Ranking minibinder variants against a Mesorhizobium DUF982 protein

The target was a DUF982 domain-containing protein from Mesorhizobium, and the sequence used may represent just one domain of it. Its binding site spanned helices and nearby loops, mixing hydrophobic surface with charged and polar side chains.

Target sequence: MLDQPIRSQNEAFYPNDLKTLRLAFDALCAEFCVLPDTADAQGIAAELIRLFQTGMASGDMLMMAVRARWQNEWKIAG

Starting binder, 74 residues: MRRPVRRIRRILREDPSLRYLARYMADMSDEEVVEFMARYGPFPEGYEPEDEEEREILRLMRIFESLVAEARAA

Predicted starting complex, target first:
């Protein structure tokens, strides 16, 4: 099976998608007590964007996935 | 390419709705920034934002479209 570019599943970030990502980012930073200008916040943003590009557009699902990975990746990120 | 990308980064840093993208893109090269922004447009005709935040984001993304075109023409 040929792999397709991630953008073929979500070719464009529409304004509502960027708002959904921002809301998830803000909520996760608040939940984790992370300041938005830190390396930890950069990791949250990167994971949200990565998940969205794989086709995950639901804010609730994005937050659940990041929450699970943040606990596992916290030691690696530093 | 550097000047239009510098403006893209500045706009992202200054806008509360998109500032999380500025942090994410901080490690990208200028070319990677252009390719990232170019992959997420053009928008469908007649797109209508549902609230004020979406309207602001749409306005900024149209500005990014122009800056991407400028960067690619350079």
């Amino acid at each position: 099976m040929l792999d397709q570019p991630i953008r073929s599943q979500n070719e464009a970030f529409y304004p509502n998608d960027l708002k959904t990502l921002r809301l998830a980012f803000d909520a996760l930073c608040a939940e984790f007590c992370v300041l938005p200008d830190t390396a930890d916040a950069q990791g949250i943003a990167a994971e949200l964007i990565r998940l969205f590009q794989t086709g995950m557009a639901s804010g609730d699902m994005l937050m659940m996935a990041v929450r699970a990975r943040w606990q596992n990746e916290w030691k690696i990120a530093g | 390419m550097r000047r239009p990308v510098r403006r893209i980064r500045r706009i992202l840093r200054e806008d509360p709705s998109l500032r999380y993208l500025a942090r994410y893109m901080a490690d990208m090269s200028d070319e990677e920034v252009v390719e990232f922004m170019a992959r997420y447009g053009p928008f469908p005709e007649g797109y209508e934002p549902e609230d004020e935040e979406e309207r602001e984001i749409l306005r900024l993304m149209r500005i990014f479209e122009s800056l991407v075109a400028e960067a690619r023409a350079a």

All structures and outcomes were computed rather than measured, with each effect on binding judged from how a structure prediction model rated the interface.

In the starting model, the binder's second helix lay against target Leu21, Phe25, Ala45 and Ile49, and its third helix met target Phe13. The following loop and fourth helix covered target Tyr14, Pro15 and Leu18 and brought acidic side chains to target Lys19 and Arg22. Each variant was made from, and compared with, the best design at that point, called the parent sequence.

The variant S17K+D51L underperformed the parent sequence in silico by a wide margin. Binder Ser17, in a loop, had only grazed target Arg22, while Asp51, in another loop, had formed a salt bridge with target Lys19. The variant could not be placed reliably on the target. Putting a lysine near an arginine and removing a charge pair could both have hurt, but their effects were not separated.

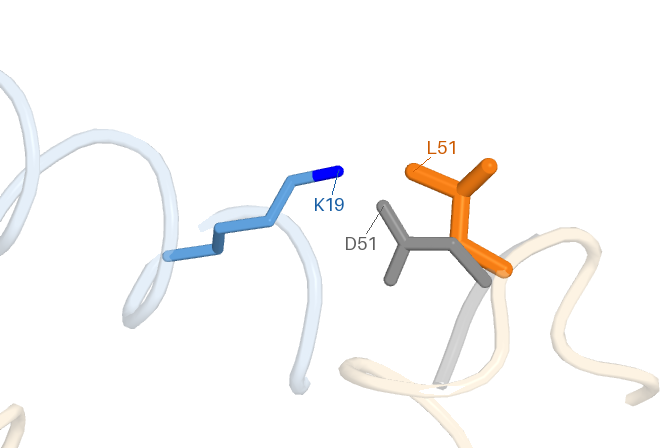
D51L beside target Lys19, with the variant laid onto the parent's pose, the old side chain in gray, the new one in orange and the target in blue. Only one of the repeated predictions is pictured each time, with dashes for its possible hydrogen bonds; the description keeps to bonds found in a majority of the models.

With R23I+R39P, predicted binding was stronger. Arg23, on the binder's second helix, had hydrogen bonded to the backbone of target Asp37 and Thr38. Ile23 instead nestled against target Phe25, Pro36, Ala41 and Gln42, and its backbone hydrogen bonded to Gln42. Position 39, on the third helix, only skimmed the target as either arginine or proline. A better match to a largely nonpolar patch was a plausible explanation, although neither mutation was tested alone. Both were carried forward.

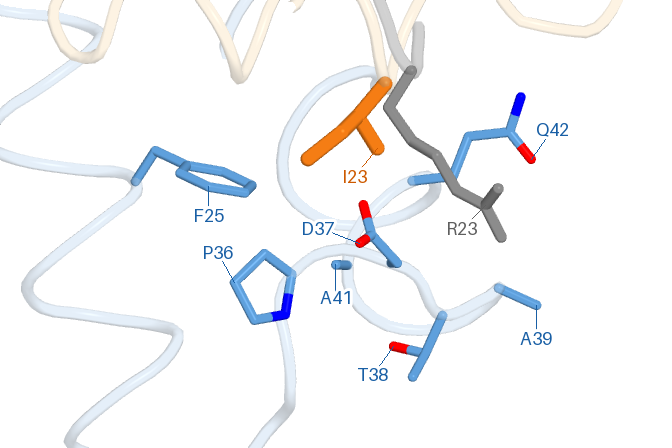
R23I among target Phe25, Pro36, Asp37, Thr38, Ala41 and Gln42.

Predicted binding was far weaker for I23V+E54Y, which gave no dependable model of the complex. Valine offered one carbon fewer to the patch around target Phe25. On the binder's fourth helix, Glu54 had rested against target Pro15, Asn16 and Lys19, making a salt bridge to the lysine that tyrosine could not reproduce. Either loss might have been responsible.

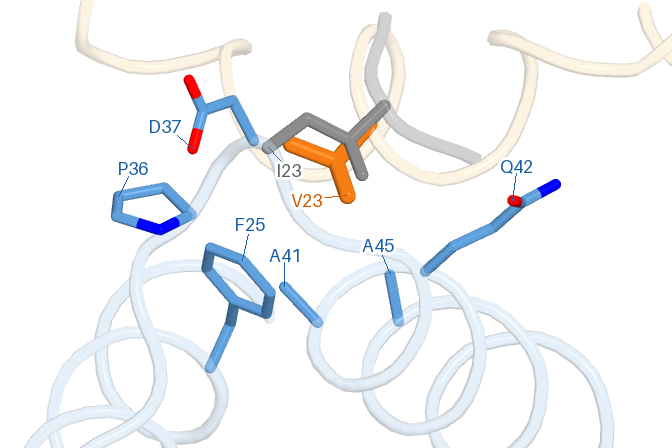
I23V with target Phe25, Pro36, Ala41 and Gln42.

Y20E+M61F also underperformed severely in silico. Tyr20, on the binder's second helix, had lain across target Leu21, Arg22 and Phe25 and hydrogen bonded to the backbone of target Leu18. Met61, on the fourth helix, had touched target Pro15 and Leu18. No convincing bound arrangement emerged. Trading a well-packed ring for a charge was probably costly, though the rigid phenylalanine could have contributed.

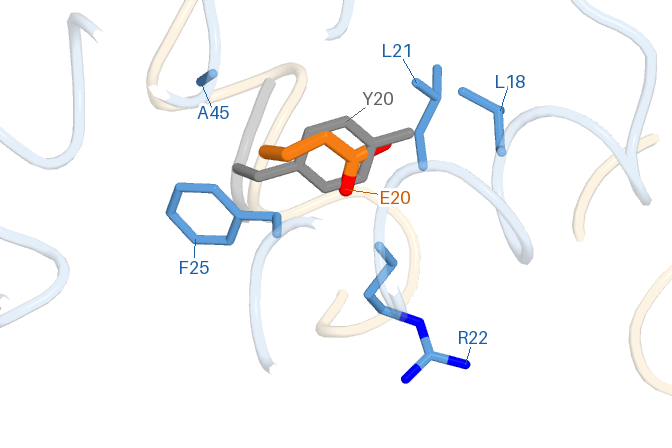
Y20E facing target Leu18, Leu21, Arg22 and Phe25.

For E53S+E54R, predicted binding was much weaker. These neighboring binder glutamates had formed salt bridges, Glu53 with target Arg22 and Glu54 with target Lys19. The variant's position on the target was uncertain, but removing both acids and adding a positive charge opposite two basic residues likely turned attraction into repulsion.

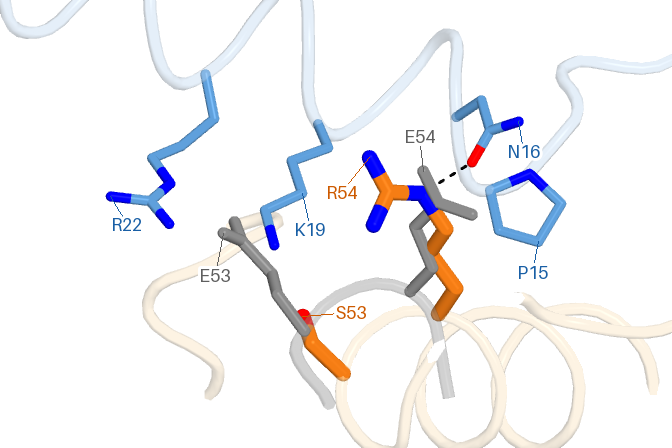
E53S+E54R opposite target Pro15, Asn16, Lys19 and Arg22.

The single mutation F43P outperformed the parent sequence in silico and was kept. In the loop after the binder's third helix, Phe43 had contacted target Tyr14, whereas Pro43 met both Tyr14 and Pro15. Proline restricts its own backbone, so it may have steadied the loop while presenting a compact nonpolar surface to these two rings.

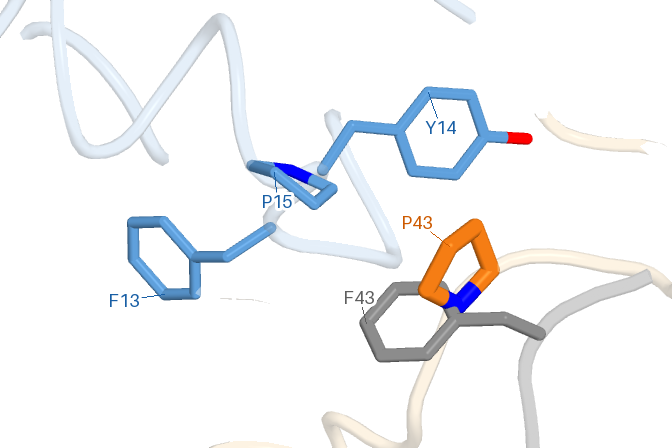
F43P next to target Phe13, Tyr14 and Pro15.

P39R+Y40L gave stronger predicted binding and became the parent sequence. The restored binder Arg39 remained at the fringe of the interface. Beside it, Tyr40 had contacted target Ala12 and Phe13, while Leu40 reached target Phe13 and Leu18, a hydrophobic pair that plausibly suited leucine. Elsewhere, binder Arg19 gained a salt bridge with target Asp37 and binder Tyr47 settled against target Asn16, although binder Pro43 lost target Pro15 and binder Met61 lost target Leu18. The gain could not be assigned to one mutation.

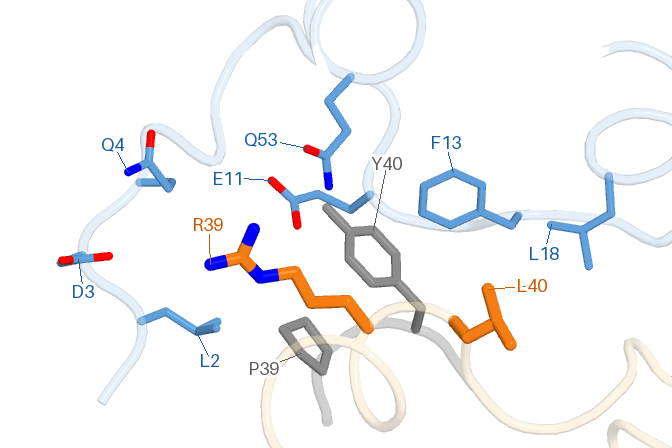
P39R+Y40L with target Glu11, Phe13, Leu18 and Gln53.

Predicted binding was weaker after I57F. Ile57, on the binder's fourth helix, had sat against target Pro15, Leu18 and Lys19, and phenylalanine kept those partners. However, binder Leu18 lost touch with target Leu18, as did binder Ile23 with target Ala41. The larger ring may have propped the surfaces apart, illustrating how a mutation can keep its own contacts while disturbing others.

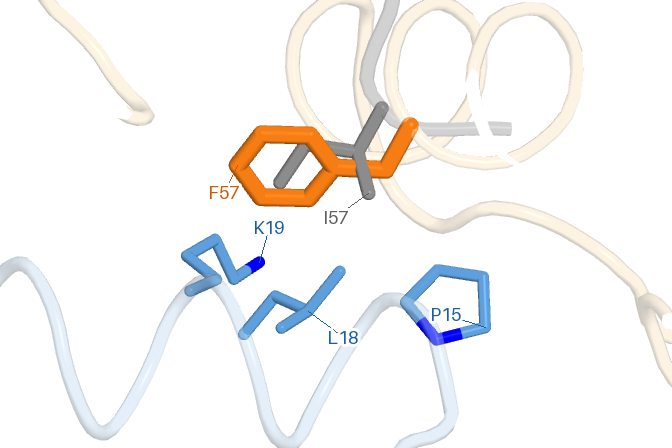
I57F against target Pro15, Leu18 and Lys19.

Y20R greatly underperformed in silico, leaving no trustworthy bound structure. Arginine lacked the aromatic ring that had covered target Leu21 and Phe25, and it brought a positive charge close to target Arg22. Because this mutation came alone, it showed that the prediction was highly sensitive to binder position 20.

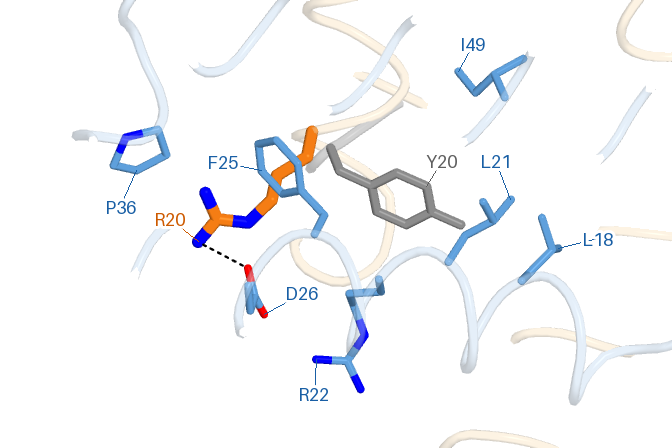
Y20R near target Leu18, Leu21, Arg22 and Phe25.

The pair Y20W+I57F had weaker predicted binding than the parent sequence. Binder Trp20 still covered target Leu21, Arg22 and Phe25 and also reached Ile49, but the hydrogen bond to the target backbone disappeared. Binder Phe57 kept its local partners, and the two chains' Leu18 residues again separated. Since I57F had underperformed alone, tryptophan's own effect was unclear, though an aromatic replacement appeared less disruptive than a charged one.

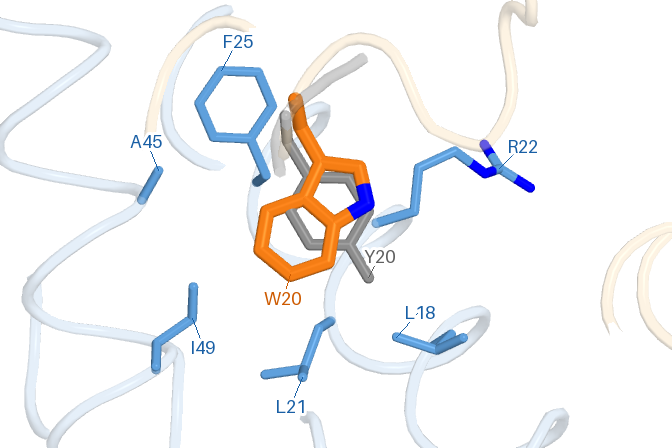
Y20W with target Leu18, Leu21, Arg22, Phe25 and Ile49.

Y24Q+D51Q made predicted binding far weaker. Gln24, on the binder's second helix, touched target Ala45, Ala46 and Ile49 just as tyrosine had, but offered that nonpolar patch a polar amide. Binder Gln51 replaced the salt bridge to target Lys19 with a hydrogen bond. Binder Phe36 also lost target Phe13, and binder Tyr47 lost part of its hold on target Asn16. Both mutations thus kept their partners with what was probably less suitable chemistry, and either could have dominated.

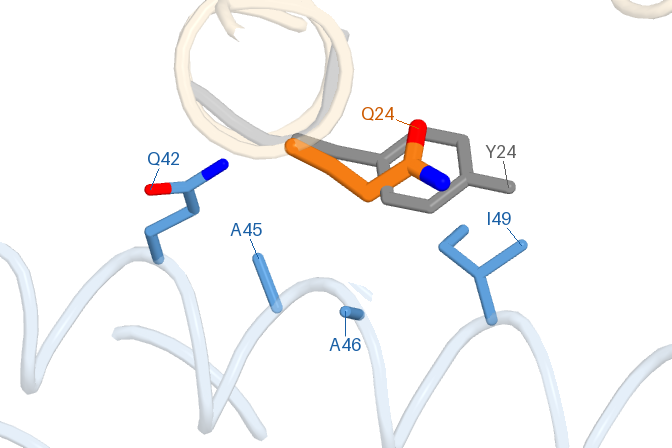
Y24Q over target Gln42, Ala45, Ala46 and Ile49.

D27N left predicted binding essentially unchanged and was not adopted. Asp27, in a binder loop, had hydrogen bonded to target Gln42, while Asn27 made no lasting contact. The backbone of binder Tyr24 picked up a hydrogen bond to Gln42, so the original bond seemed either minor or replaceable.

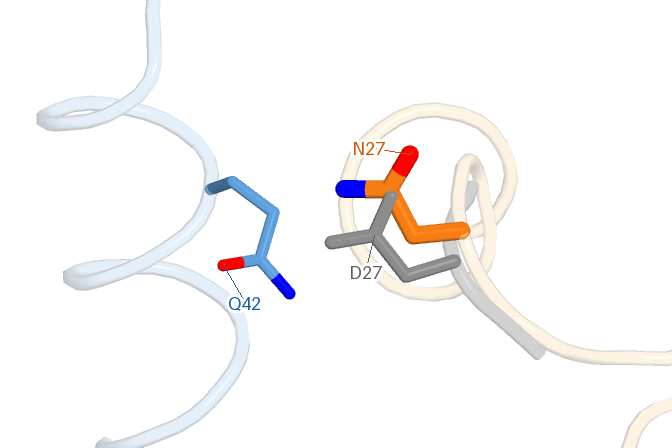
D27N beside target Gln42.

In silico, D27L+E53Y underperformed heavily. Binder Leu27 had no consistent partner, and the Tyr24 backbone again took over the bond to target Gln42. Binder Tyr53 lay against target Leu18, Lys19 and Arg22 and hydrogen bonded to the Leu18 backbone, but the salt bridge to Arg22 was gone. Given the neutral result for D27N, that lost charge pair was the likelier cause, although a cost from leucine could not be excluded.

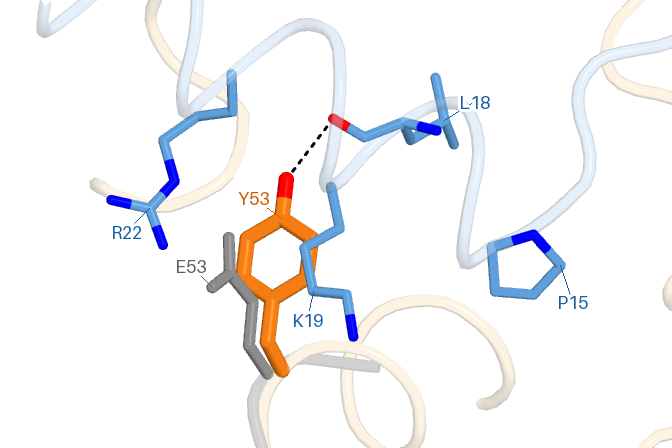
E53Y with target Pro15, Leu18, Lys19 and Arg22.

Much weaker predicted binding followed L40I+E54W. Binder Ile40, branched closer to the backbone than leucine, only brushed target Phe13 and Leu18. Binder Trp54 kept target Pro15 but gave up Asn16 and Lys19, salt bridge included. Binder Tyr47 also lost contacts with target Pro15 and the Asn16 backbone. New contacts between binder Arg39 and target Phe13 evidently did not compensate, and both mutations remained suspects.

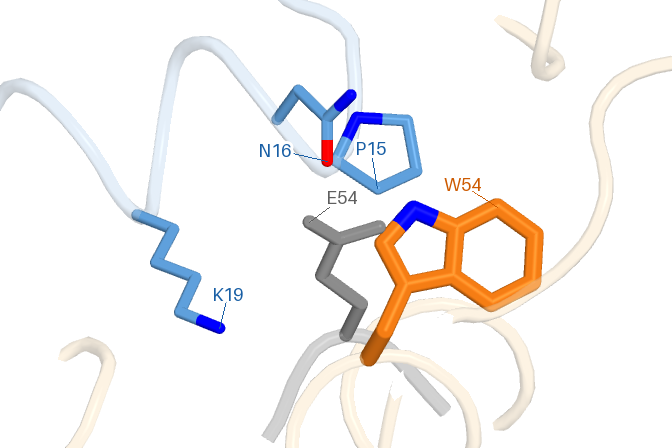
E54W near target Pro15, Asn16 and Lys19.

I57Y underperformed the parent sequence in silico. Like phenylalanine, tyrosine retained target Pro15, Leu18 and Lys19, while binder Leu18 parted from target Leu18 and binder Ile23 from target Ala41. The same pattern with both rings suggested that bulk or shape was the problem, with or without a hydroxyl group.

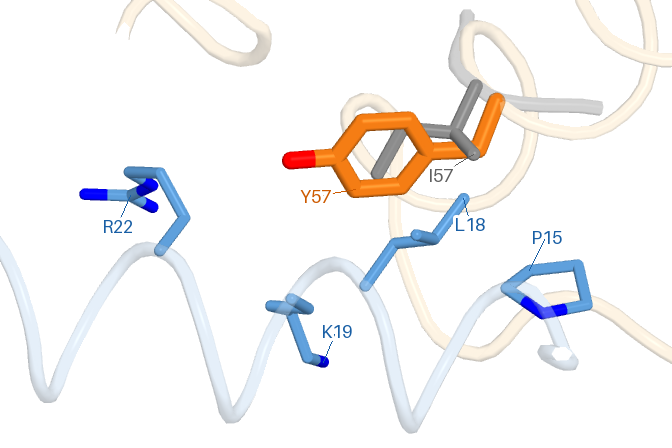
I57Y against target Pro15, Leu18, Lys19 and Arg22.

With Y20R+I23R, predicted binding was far weaker, and the complex could not be modelled with confidence. Binder Tyr20 and Ile23 had both leaned on target Phe25, and both were now charged. Y20R alone had produced a similar collapse, whereas the starting design had accommodated Arg23, so position 20 was enough to explain the result.

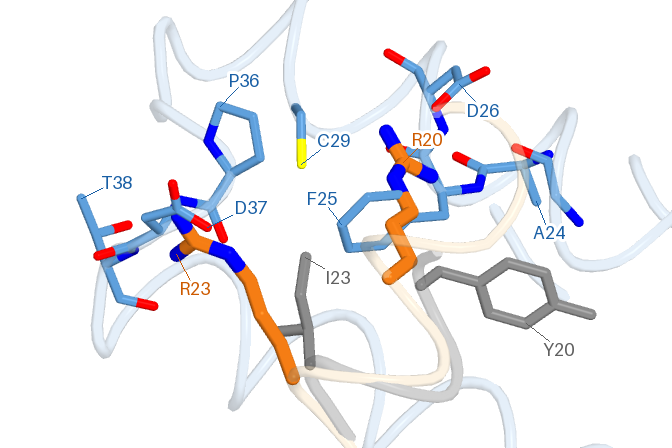
Y20R+I23R laid onto the parent's pose, with target Arg22, Phe25, Asp26, Pro36 and Asp37.

D15N performed about level with the parent sequence in silico and was not retained. This binder loop position had no stable contact with the target as either aspartate or asparagine. Binder Tyr47 lost its packing against target Asn16, at no evident cost.

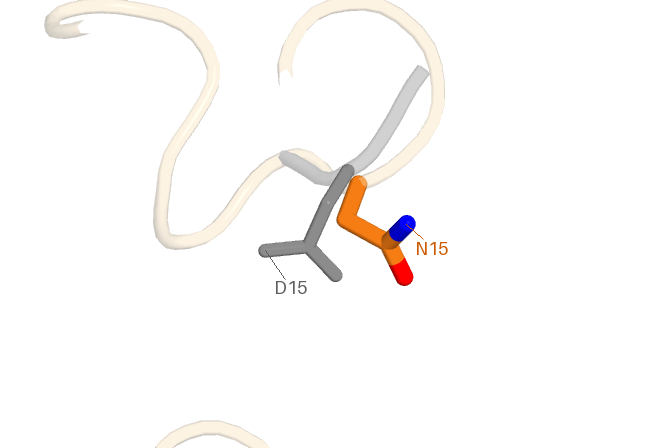
D15N, with no target residue close enough to be drawn.

The best design overall carried R23I+Y40L+F43P, with position 39 back at its original arginine. It far outperformed the starting design in silico, and its interface was predicted with confidence.

Final binder: MRRPVRRIRRILREDPSLRYLAIYMADMSDEEVVEFMARLGPPPEGYEPEDEEEREILRLMRIFESLVAEARAA

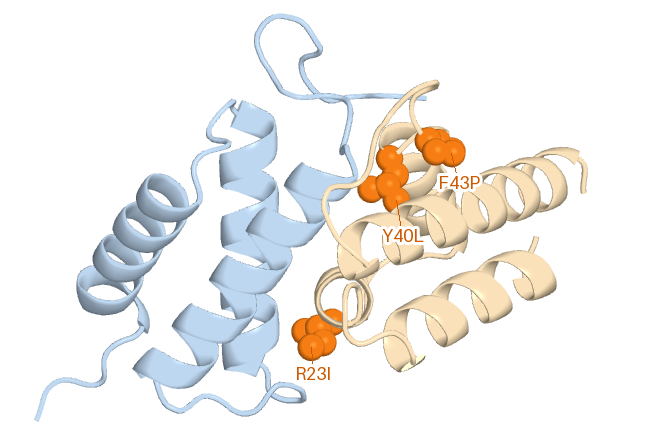
The final complex, with the target in pale blue, the binder in pale orange and the side chains changed by R23I+Y40L+F43P as orange spheres.

The predictions favored a binder whose second helix covered the target's nonpolar surface. Tyr20 supplied a ring for target Leu21 and Phe25 and a hydrogen bond to the Leu18 backbone, and every variant with a charge there fared very poorly. Evidence from paired mutations also favored isoleucine at 23, against target Phe25, Pro36 and Ala41, and tyrosine at 24, over target Ala45, Ala46 and Ile49.

Around target Phe13, Tyr14, Pro15 and Leu18, the predictions favored compact nonpolar binder side chains over aromatic ones: proline at 43, isoleucine at 57 and, less directly, leucine at 40. Pro43 made no steady contact in the final model, so its value may have lain in shaping the loop. Binder Phe36, Pro44, Tyr47 and Leu58 also lined this region but were never varied.

The predictions further favored acids at binder positions 51, 53 and 54, facing target Lys19 and Arg22. Every variant that removed one had far weaker predicted binding, although each carried a second mutation. Binder Asp15 and Asp27, by contrast, each tolerated asparagine. The changes to avoid were charged or strongly polar groups on the nonpolar patches, aromatic bulk at position 57, and the loss of negative charge opposite the target's basic pair.